# A minibinder for an SCP2 sterol-binding domain

The target is an SCP2 sterol-binding domain-containing protein from Actinomycetota.

Target sequence: MGVKFLSEEWAASVQAALNANEAFRSQATSTTASVQQIVQGGPEGEQRYWFKLEGAEAHLGTGDAQGPVDATITQDYETAVGLMKNEVSGMAAYMSGKLRVSGDLMKLMQLQGVLAQMPVALKDLEVDY

Starting binder: SPEAERQLLAEAAVIIAPGAGRPIDEEEEEEFLDFLRRRFREAGVSPEREEELIRRVEEMLRRVRELQ

The two are predicted to dock like this:
């Protein structure tokens, strides 16, 4: 019934949900970002997706981001699922080395307001893991 | 080095962002702060600078808690 995690349908559904949320868009107004996500060890092996924030809109797709990337986030599948389901803390994953972040992280510090609204915007999205 | 400091602070800011997984309790917060102290020391950060950087992280954590 839900969208398959990390699929093209999932990426499109996340994009639509974020852009429909007024609070998310309010936080996104003057910010740009390009983030590459790499999820390893899942049922289909390594899967990649990208997130871009531009023009007060979220853009998501599978595979590799085109153009410059501000940051890359790498994690295993179990960690990615746990974070999406609010079962794992990002701090614990980071401290144990299961989630790694690299790139221009000063840019990412500017995204905290946007990141705060993502779980709220996505709360009703049904995802098949 | 100043670059290592900036990298660690930026990593912390991303990880403590509101909605980055389940919220943490006070004990988990202390564990995270201790982890960062060790990382700063390993990067050669002076005790005085370490205290300053930890205060900045604590401030970020307080702001996140206020949003939750």
């Amino acid at each position: 019934m839900g969208v398959k995690f990390l699929s093209e349908e999932w990426a499109a559904s996340v994009q639509a949900a974020l852009n429909a949320n007024e609070a998310f868009r309010s936080q996104a107004t003057s910010t740009t970002a390009s983030v590459q996500q790499i999820v390893q060890g899942g049922p289909e092996g390594e899967q990649r997706y990208w997130f871009k924030l531009e023009g007060a809109e979220a853009h998501l797709g599978t595979g590799d981001a085109q153009g410059p990337v501000d940051a890359t986030i790498t994690q295993d599948y179990e960690t990615a699922v746990g974070l999406m389901k609010n079962e794992v803390s990002g701090m614990a994953a980071y401290m144990s080395g299961k989630l790694r972040v690299s790139g221009d992280l000063m840019k990412l510090m500017q995204l905290q307001g946007v990141l705060a609204q993502m779980p709220v915007a996505l709360k009703d999205l049904e995802v098949d893991y | 080095s100043p670059e290592a400091e900036r990298q660690l602070l930026a990593e912390a800011a991303v990880i403590i962002a509101p909605g980055a997984g389940r919220p943490i309790d006070e004990e988990e917060e202390e564990e995270f702060l201790d982890f960062l102290r060790r990382r700063f020391r390993e990067a050669g950060v002076s005790p005085e600078r370490e205290e300053e950087l930890i205060r900045r992280v604590e401030e970020m954590l307080r702001r996140v808690r206020e949003l939750q």

All structures and binding effects here are computed rather than measured, and they may be mistaken.

## Helix 2 and the target's M91, Y94 and M95

Binder F32 rests against target M91, Y94 and M95. Can the change F32A be regarded as beneficial for engaging the target? No, it is predicted to be detrimental, so the starting design remains the parent, the best design so far and the basis for the next mutant. The mutant cannot be placed reliably on the target. Alanine probably leaves too much of this hydrophobic patch uncovered.

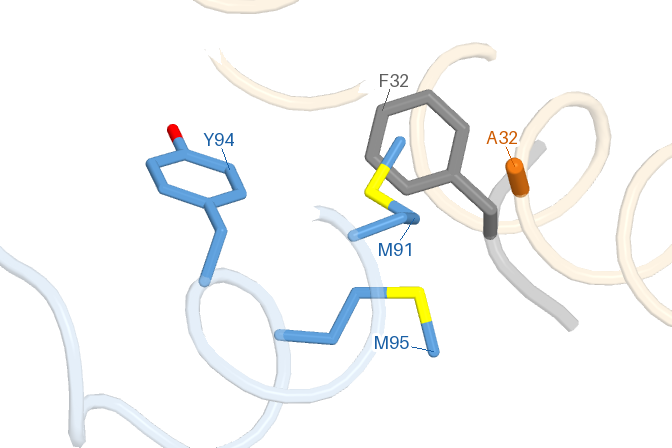
Binder change F32A beside target M91, Y94 and M95, with the old side chain gray, the new one orange and target residues blue. These views use one predicted model apiece and draw its polar contacts as dashes; the discussion ignores those that don't recur across predictions.

Where does F32M, which replaces the same ring against target M91, Y94 and M95, land relative to the parent? Below it in predicted binding, and again without a trustworthy pose. Methionine is hydrophobic too, which suggests that the patch needs the breadth or rigidity of the ring.

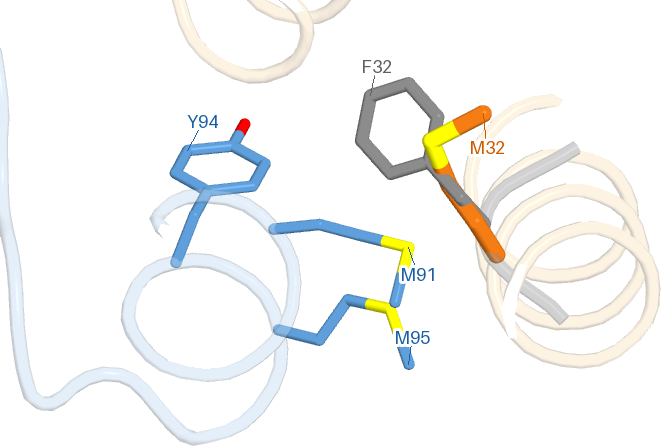
F32M with target M91, Y94 and M95.

## The end of helix 1, the loop and their surroundings

Binder I16 touches target M91, binder A17 touches target L115, and binder G21 only grazes the surface. Can I order I16W, A17I and G21H together without worrying about losing binding? No, binding is expected to drop. The tryptophan meets target L115, the isoleucine target I73, L83 and L99, and the histidine target P119. The binder shifts, perhaps to accommodate the bulk, and its A20 loses a backbone hydrogen bond with target G90.

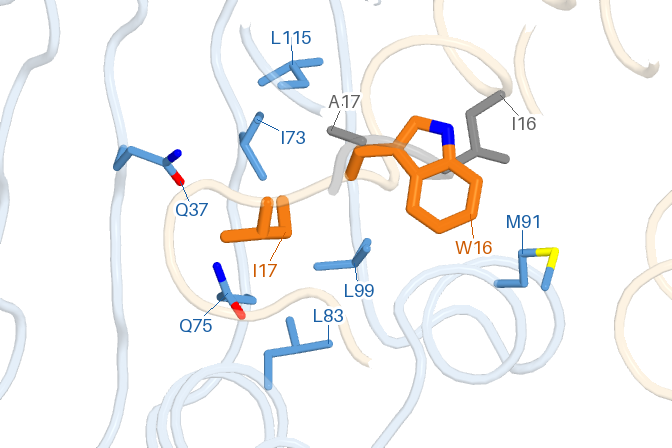
A17I and I16W, with the old binder laid onto the new pose, among target Q37, I73, Q75, L83, M91, L99 and L115.

Does I16L, which reshapes a side chain lying on target M91, leave binding intact? No, it impairs predicted binding. No dependable pose emerges, so the contacts cannot explain why such a conservative change hurts.

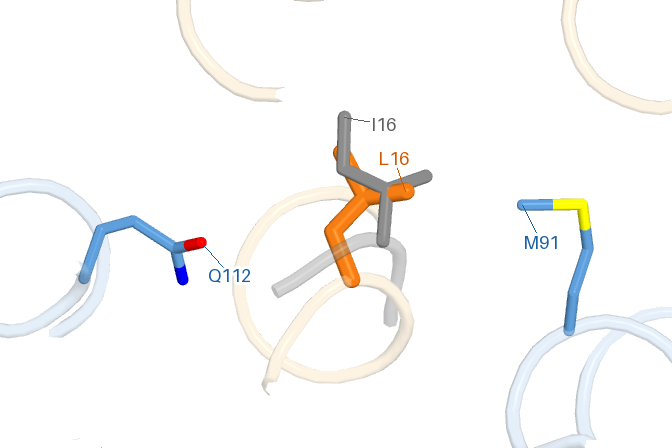
I16L with target M91 and Q112.

Binder P18, in the loop, leans on target A116. Can P18I be counted as beneficial? Yes, the predicted benefit is large, and this mutant becomes the parent. The isoleucine lies against target L83, while binder A17 takes over target A116 and binder I15 reaches target L99. Better hydrophobic packing plausibly outweighs the loss of the loop's backbone hydrogen bonds with target V88 and G90.

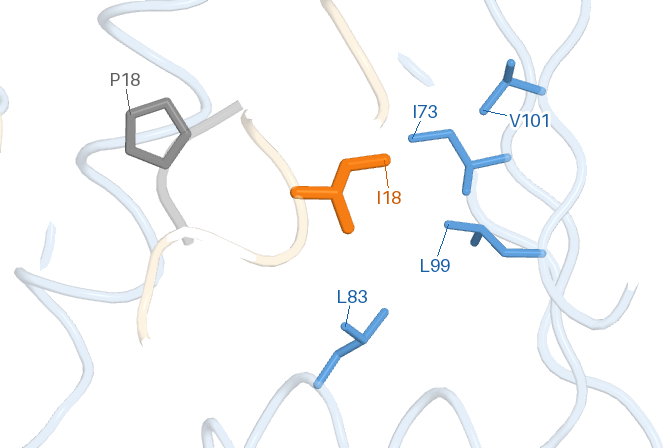
P18I, with the old binder laid onto the new pose, near target I73, L83, L99 and V101.

Binder E11 hydrogen-bonds to target Y94 and touches target V101, binder G21 skims target N86 and P119, and binder F35 covers target Y94 and M95. Where does a mutant with E11K, G21L and F35Y land? Below the parent, by prediction. The lysine lies on target L105, the leucine settles against target N86 and P119, and the tyrosine keeps the old ring's partners. The lost bond to target Y94 is a likely cost, though its effect is not isolated.

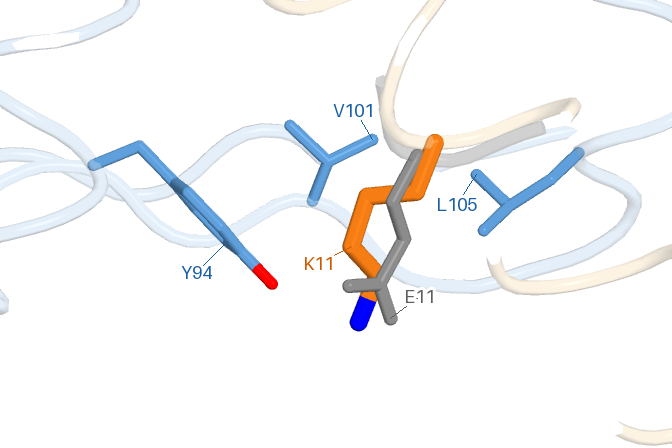
E11K with target Y94, V101 and L105.

Binder A20 sits in the loop against target A116. Can I order A20Y without risking binding? No, computed binding falls. The tyrosine leaves that partner and only brushes target M91, and binder I15 and E28 lose their respective contacts with target L99 and M91. The ring may be too large for the space alanine occupies.

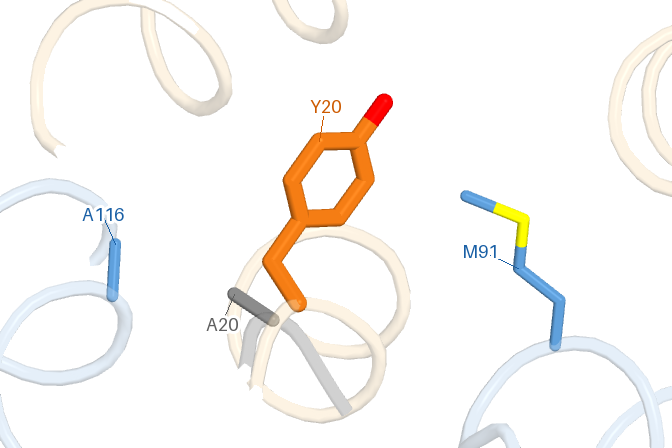
A20Y with target M91 and A116.

Binder Q7, A20 and M60 touch target L105, A116 and Q112, respectively. Does combining Q7D, A20L and M60F leave binding intact? No, it is predicted to impair binding severely. The aspartate finds no lasting partner, the leucine hardly reaches target L83 and G90, and the phenylalanine, on helix 3, meets target M109. The binder shifts and its A13 loses a backbone hydrogen bond to target Q112, suggesting that the combination unseats the end of helix 1.

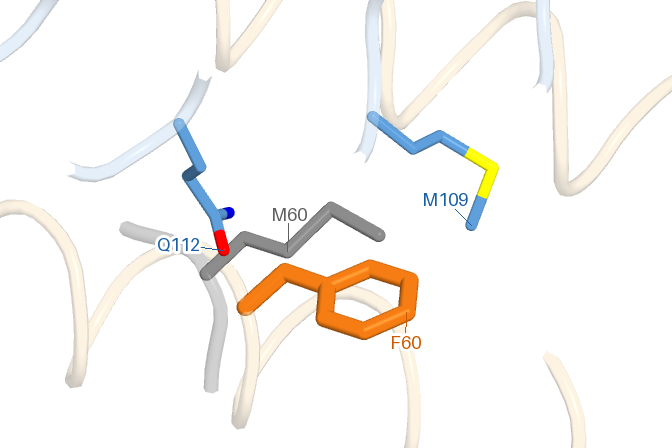
M60F with target M109 and Q112.

Binder A17 ends helix 1 against target Q112, L115 and A116. Can A17P be regarded as helpful for engagement? Yes, it is modelled as beneficial, and it joins P18I in the parent. Proline keeps the same partners, while binder I16 gains contact with target M91 and binder I18 forms a backbone hydrogen bond with target G90. Proline usually disrupts the middle of a helix, but here its restricted backbone may set up a useful turn into the loop.

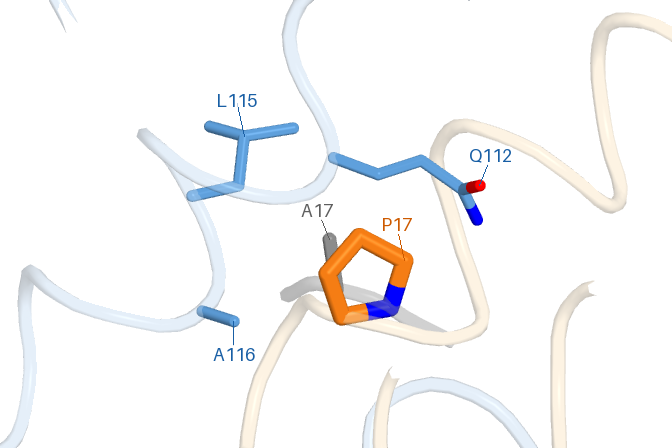
A17P with target Q112, L115 and A116.

Besides that bond, binder I18 now lies against target L83, G90 and L99, while binder E31 touches target M95 and binder M60 touches target Q112. Where do I18S, E31K and M60L together land relative to the parent? Far below it in predicted binding. The lysine and leucine keep the old partners, but the serine loses the hydrogen bond and only skims target G90 and P119. That makes I18S the main suspect, although the other changes could contribute.

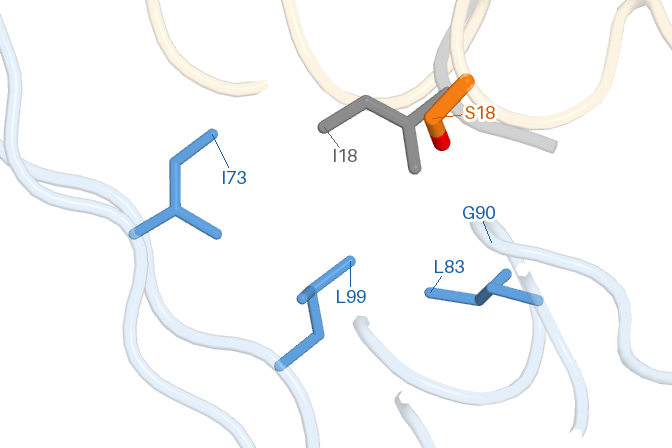
I18S with target I73, L83, G90 and L99.

Binder A13 touches target M109 and bonds through its backbone to target Q112, while binder G19 and G21 scarcely reach the target. Can I order A13T with G19I and G21W and count on keeping binding? No, a steep drop is expected. The isoleucine finds target M91 and the tryptophan target P119 and L122, but the threonine has no stable contact, and binder I15, I16 and P17 each lose a partner. The loop may need its flexible glycines, or threonine may fit the helix poorly.

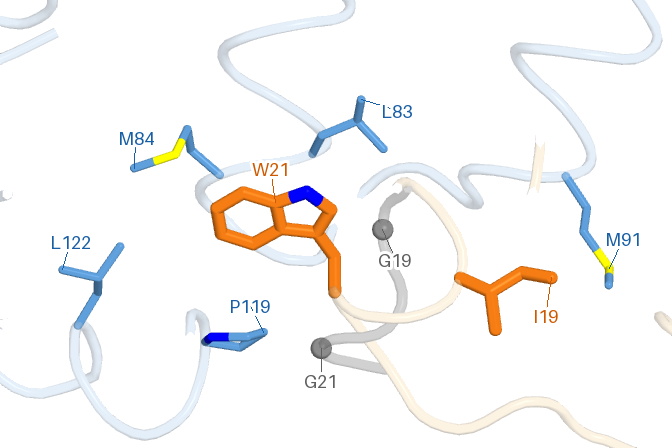
G21W and G19I, with the old binder laid onto the new pose, near target L83, M84, M91, P119 and L122.

## Across the helices and the loop

Binder R65, on helix 3, has no persistent contact with the target. Does R65K leave binding intact? Yes, predicted binding is essentially untouched, and the parent keeps arginine. Lysine likewise stays clear of the target and preserves the charge, which probably explains the tolerance, even though binder I18 slips off target L99.

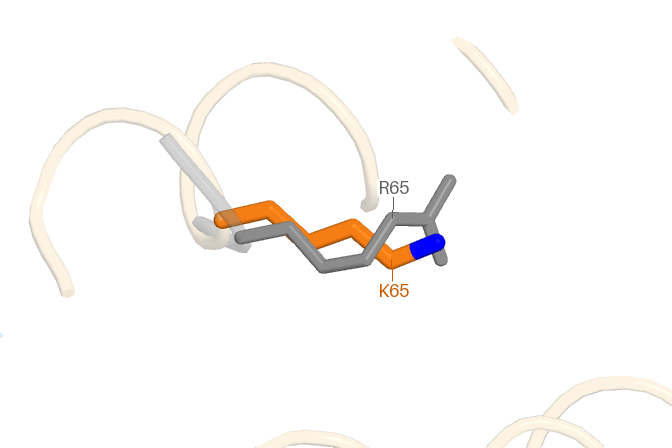
R65K, with no target residue near enough to be drawn.

Binder E11 lies against target Y94 and hydrogen-bonds to it. Can E11W be considered beneficial? No, it is predicted to be strongly detrimental. Tryptophan touches target Y94 and V101 and bonds to the latter's backbone, but the bond to the tyrosine is gone. Binder F32 also loses target Y94, and binder I15 loses target L99. Taken with the E11K mutant, this suggests that glutamate's bond helps organize the patch.

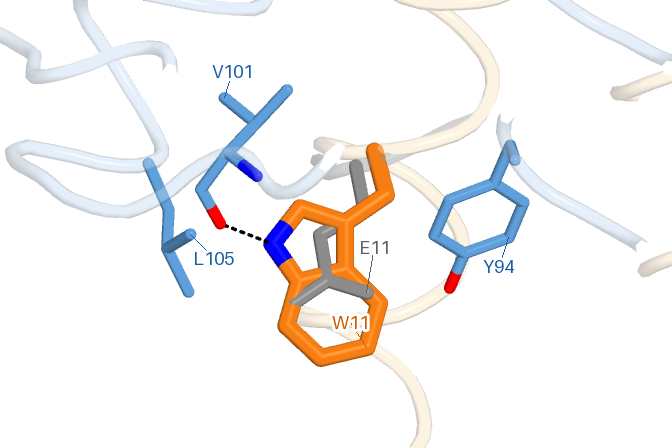
E11W with target Y94, V101 and L105.

Binder A13 contacts target M109 and Q112, binder E28 hydrogen-bonds to target S89 and touches target M91, and binder E31 touches target M95. Where does the mutant with A13E, E28M and E31L land? On par with the parent by prediction, so it is not carried forward. The new glutamate retains target M109 and the methionine target M91, while the leucine only grazes target M95. Hydrogen bonds from binder positions 13 and 28 vanish, perhaps offset by a new one from binder R63 to target Q112.

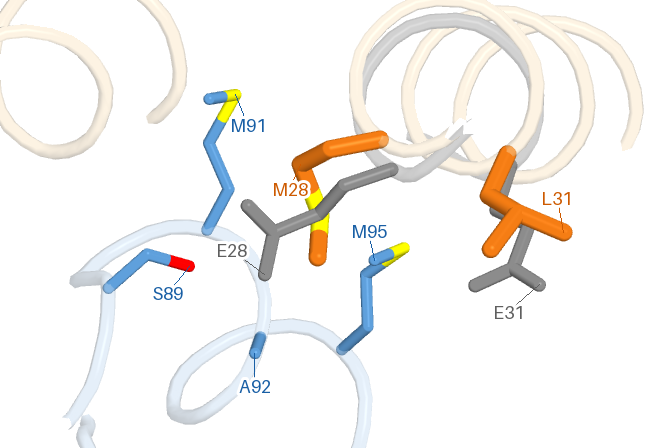
E28M and E31L with target S89, M91, A92 and M95.

Can I order I18N, replacing the isoleucine against target L83, G90 and L99, without worrying about binding? No, modelled binding drops. Asparagine keeps the backbone hydrogen bond with target G90 but loses the packing. As with serine, a polar side chain seems a poor match for this leucine-lined spot.

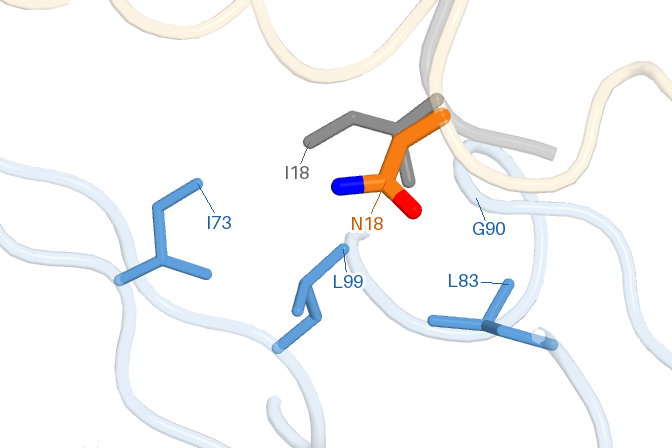
I18N with target I73, L83, G90 and L99.

Binder A10, in helix 1, rests on target L105. Does A10V leave binding intact? No, it weakens predicted binding. Valine adds a contact with target G103, but binder I16 loses target M91 and binder I18 loses target L99. Branching so near the backbone may nudge the helix at the expense of its far end.

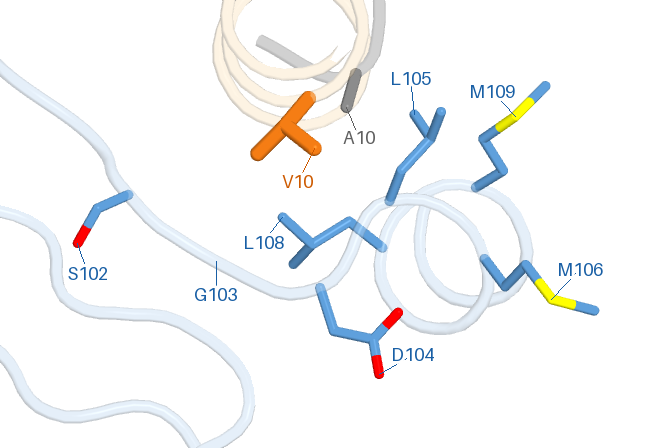
A10V with target S102, G103, D104, L105, M106, L108 and M109.

Binder A10 touches target L105, binder I15 sits among target G90, M91, Y94, L99 and V101, and binder R22 lies along target N86, E87 and V88. Can A10L, I15V and R22K together be regarded as beneficial? Yes, they improve predicted binding, and all three enter the parent. The leucine spans target V101, S102, G103, L105 and L108, the valine gives up target V101 but gains a backbone hydrogen bond with target M91, and the lysine keeps target E87 and V88.

Binder R6 and Q7 also gain bonds to the target's backbone, although binder I18 leaves target L83 and L99. Leucine branches farther out than valine and may suit position 10 better, while a smaller residue 15 may let the helix settle closer. No single change can take the credit.

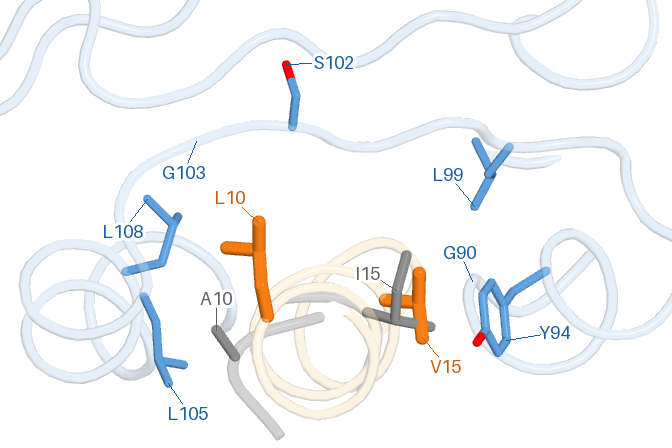
I15V and A10L with target G90, Y94, L99, S102, G103, L105 and L108.

Binder L67, on helix 3, touches target Q27 and G113 and bonds through its backbone to target Q117. Where does L67I land relative to the parent? About level in computed binding, so leucine stays. Isoleucine lies against target G113, A116 and Q117 without that bond, apparently an even trade.

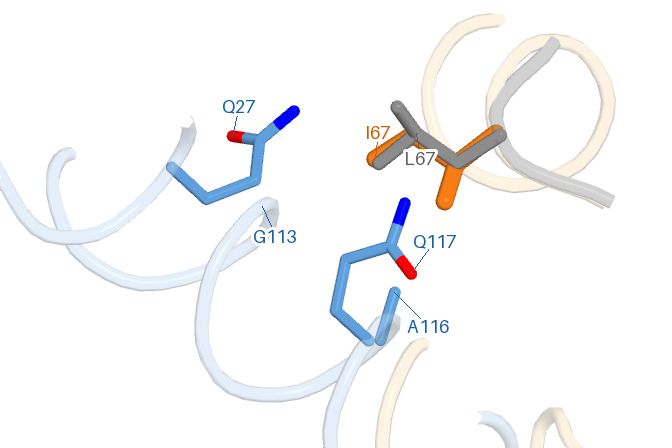
L67I with target Q27, G113, A116 and Q117.

## The whole interface

The best design carries A10L, I15V, A17P, P18I and R22K. Its interface is modelled with confidence, and it is predicted to bind far better than the start.

Final binder: SPEAERQLLLEAAVVIPIGAGKPIDEEEEEEFLDFLRRRFREAGVSPEREEELIRRVEEMLRRVRELQ

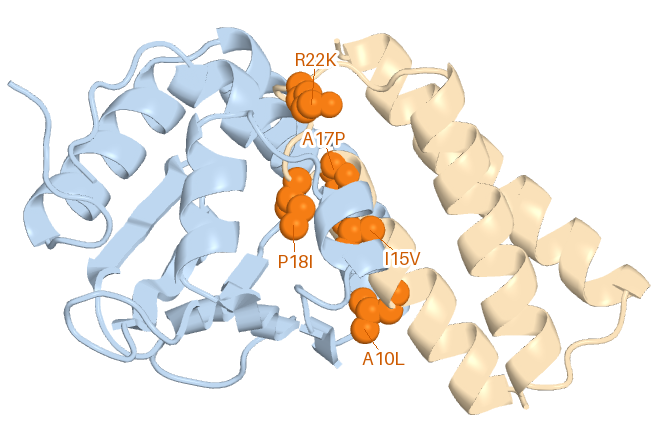
The final complex, with the target pale blue, the binder pale orange and side chains that differ from the start as orange spheres.

The predictions favor a binder that covers target M91, Y94 and M95 with hydrophobic side chains. Binder position 32 does better with phenylalanine than with alanine or methionine, and position 16 with isoleucine than with leucine. Beside them, glutamate at 11 supplies a hydrogen bond to target Y94. Leucine at 10, reaching toward target V101 through L108, is favored as a set with valine at 15 and lysine at 22.

At the turn out of helix 1, the predictions favor proline at 17, against target Q112, L115 and A116, followed by isoleucine at 18, whose backbone bonds to target G90. That isoleucine brings the largest predicted gain, although its contact with target L83 does not persist in the best design. Conservative changes at binder positions 65 and 67 matter little.

The predictions argue against polar residues at binder position 18, valine alone at 10, tryptophan at 11 and bulk at 20. Every mutant that enlarges binder G19 or G21 also fares worse, though always alongside other changes. They favor keeping positions 19 to 21 small, and avoiding bulk that reaches new target residues while disturbing the fit around target G90, M91 and Y94.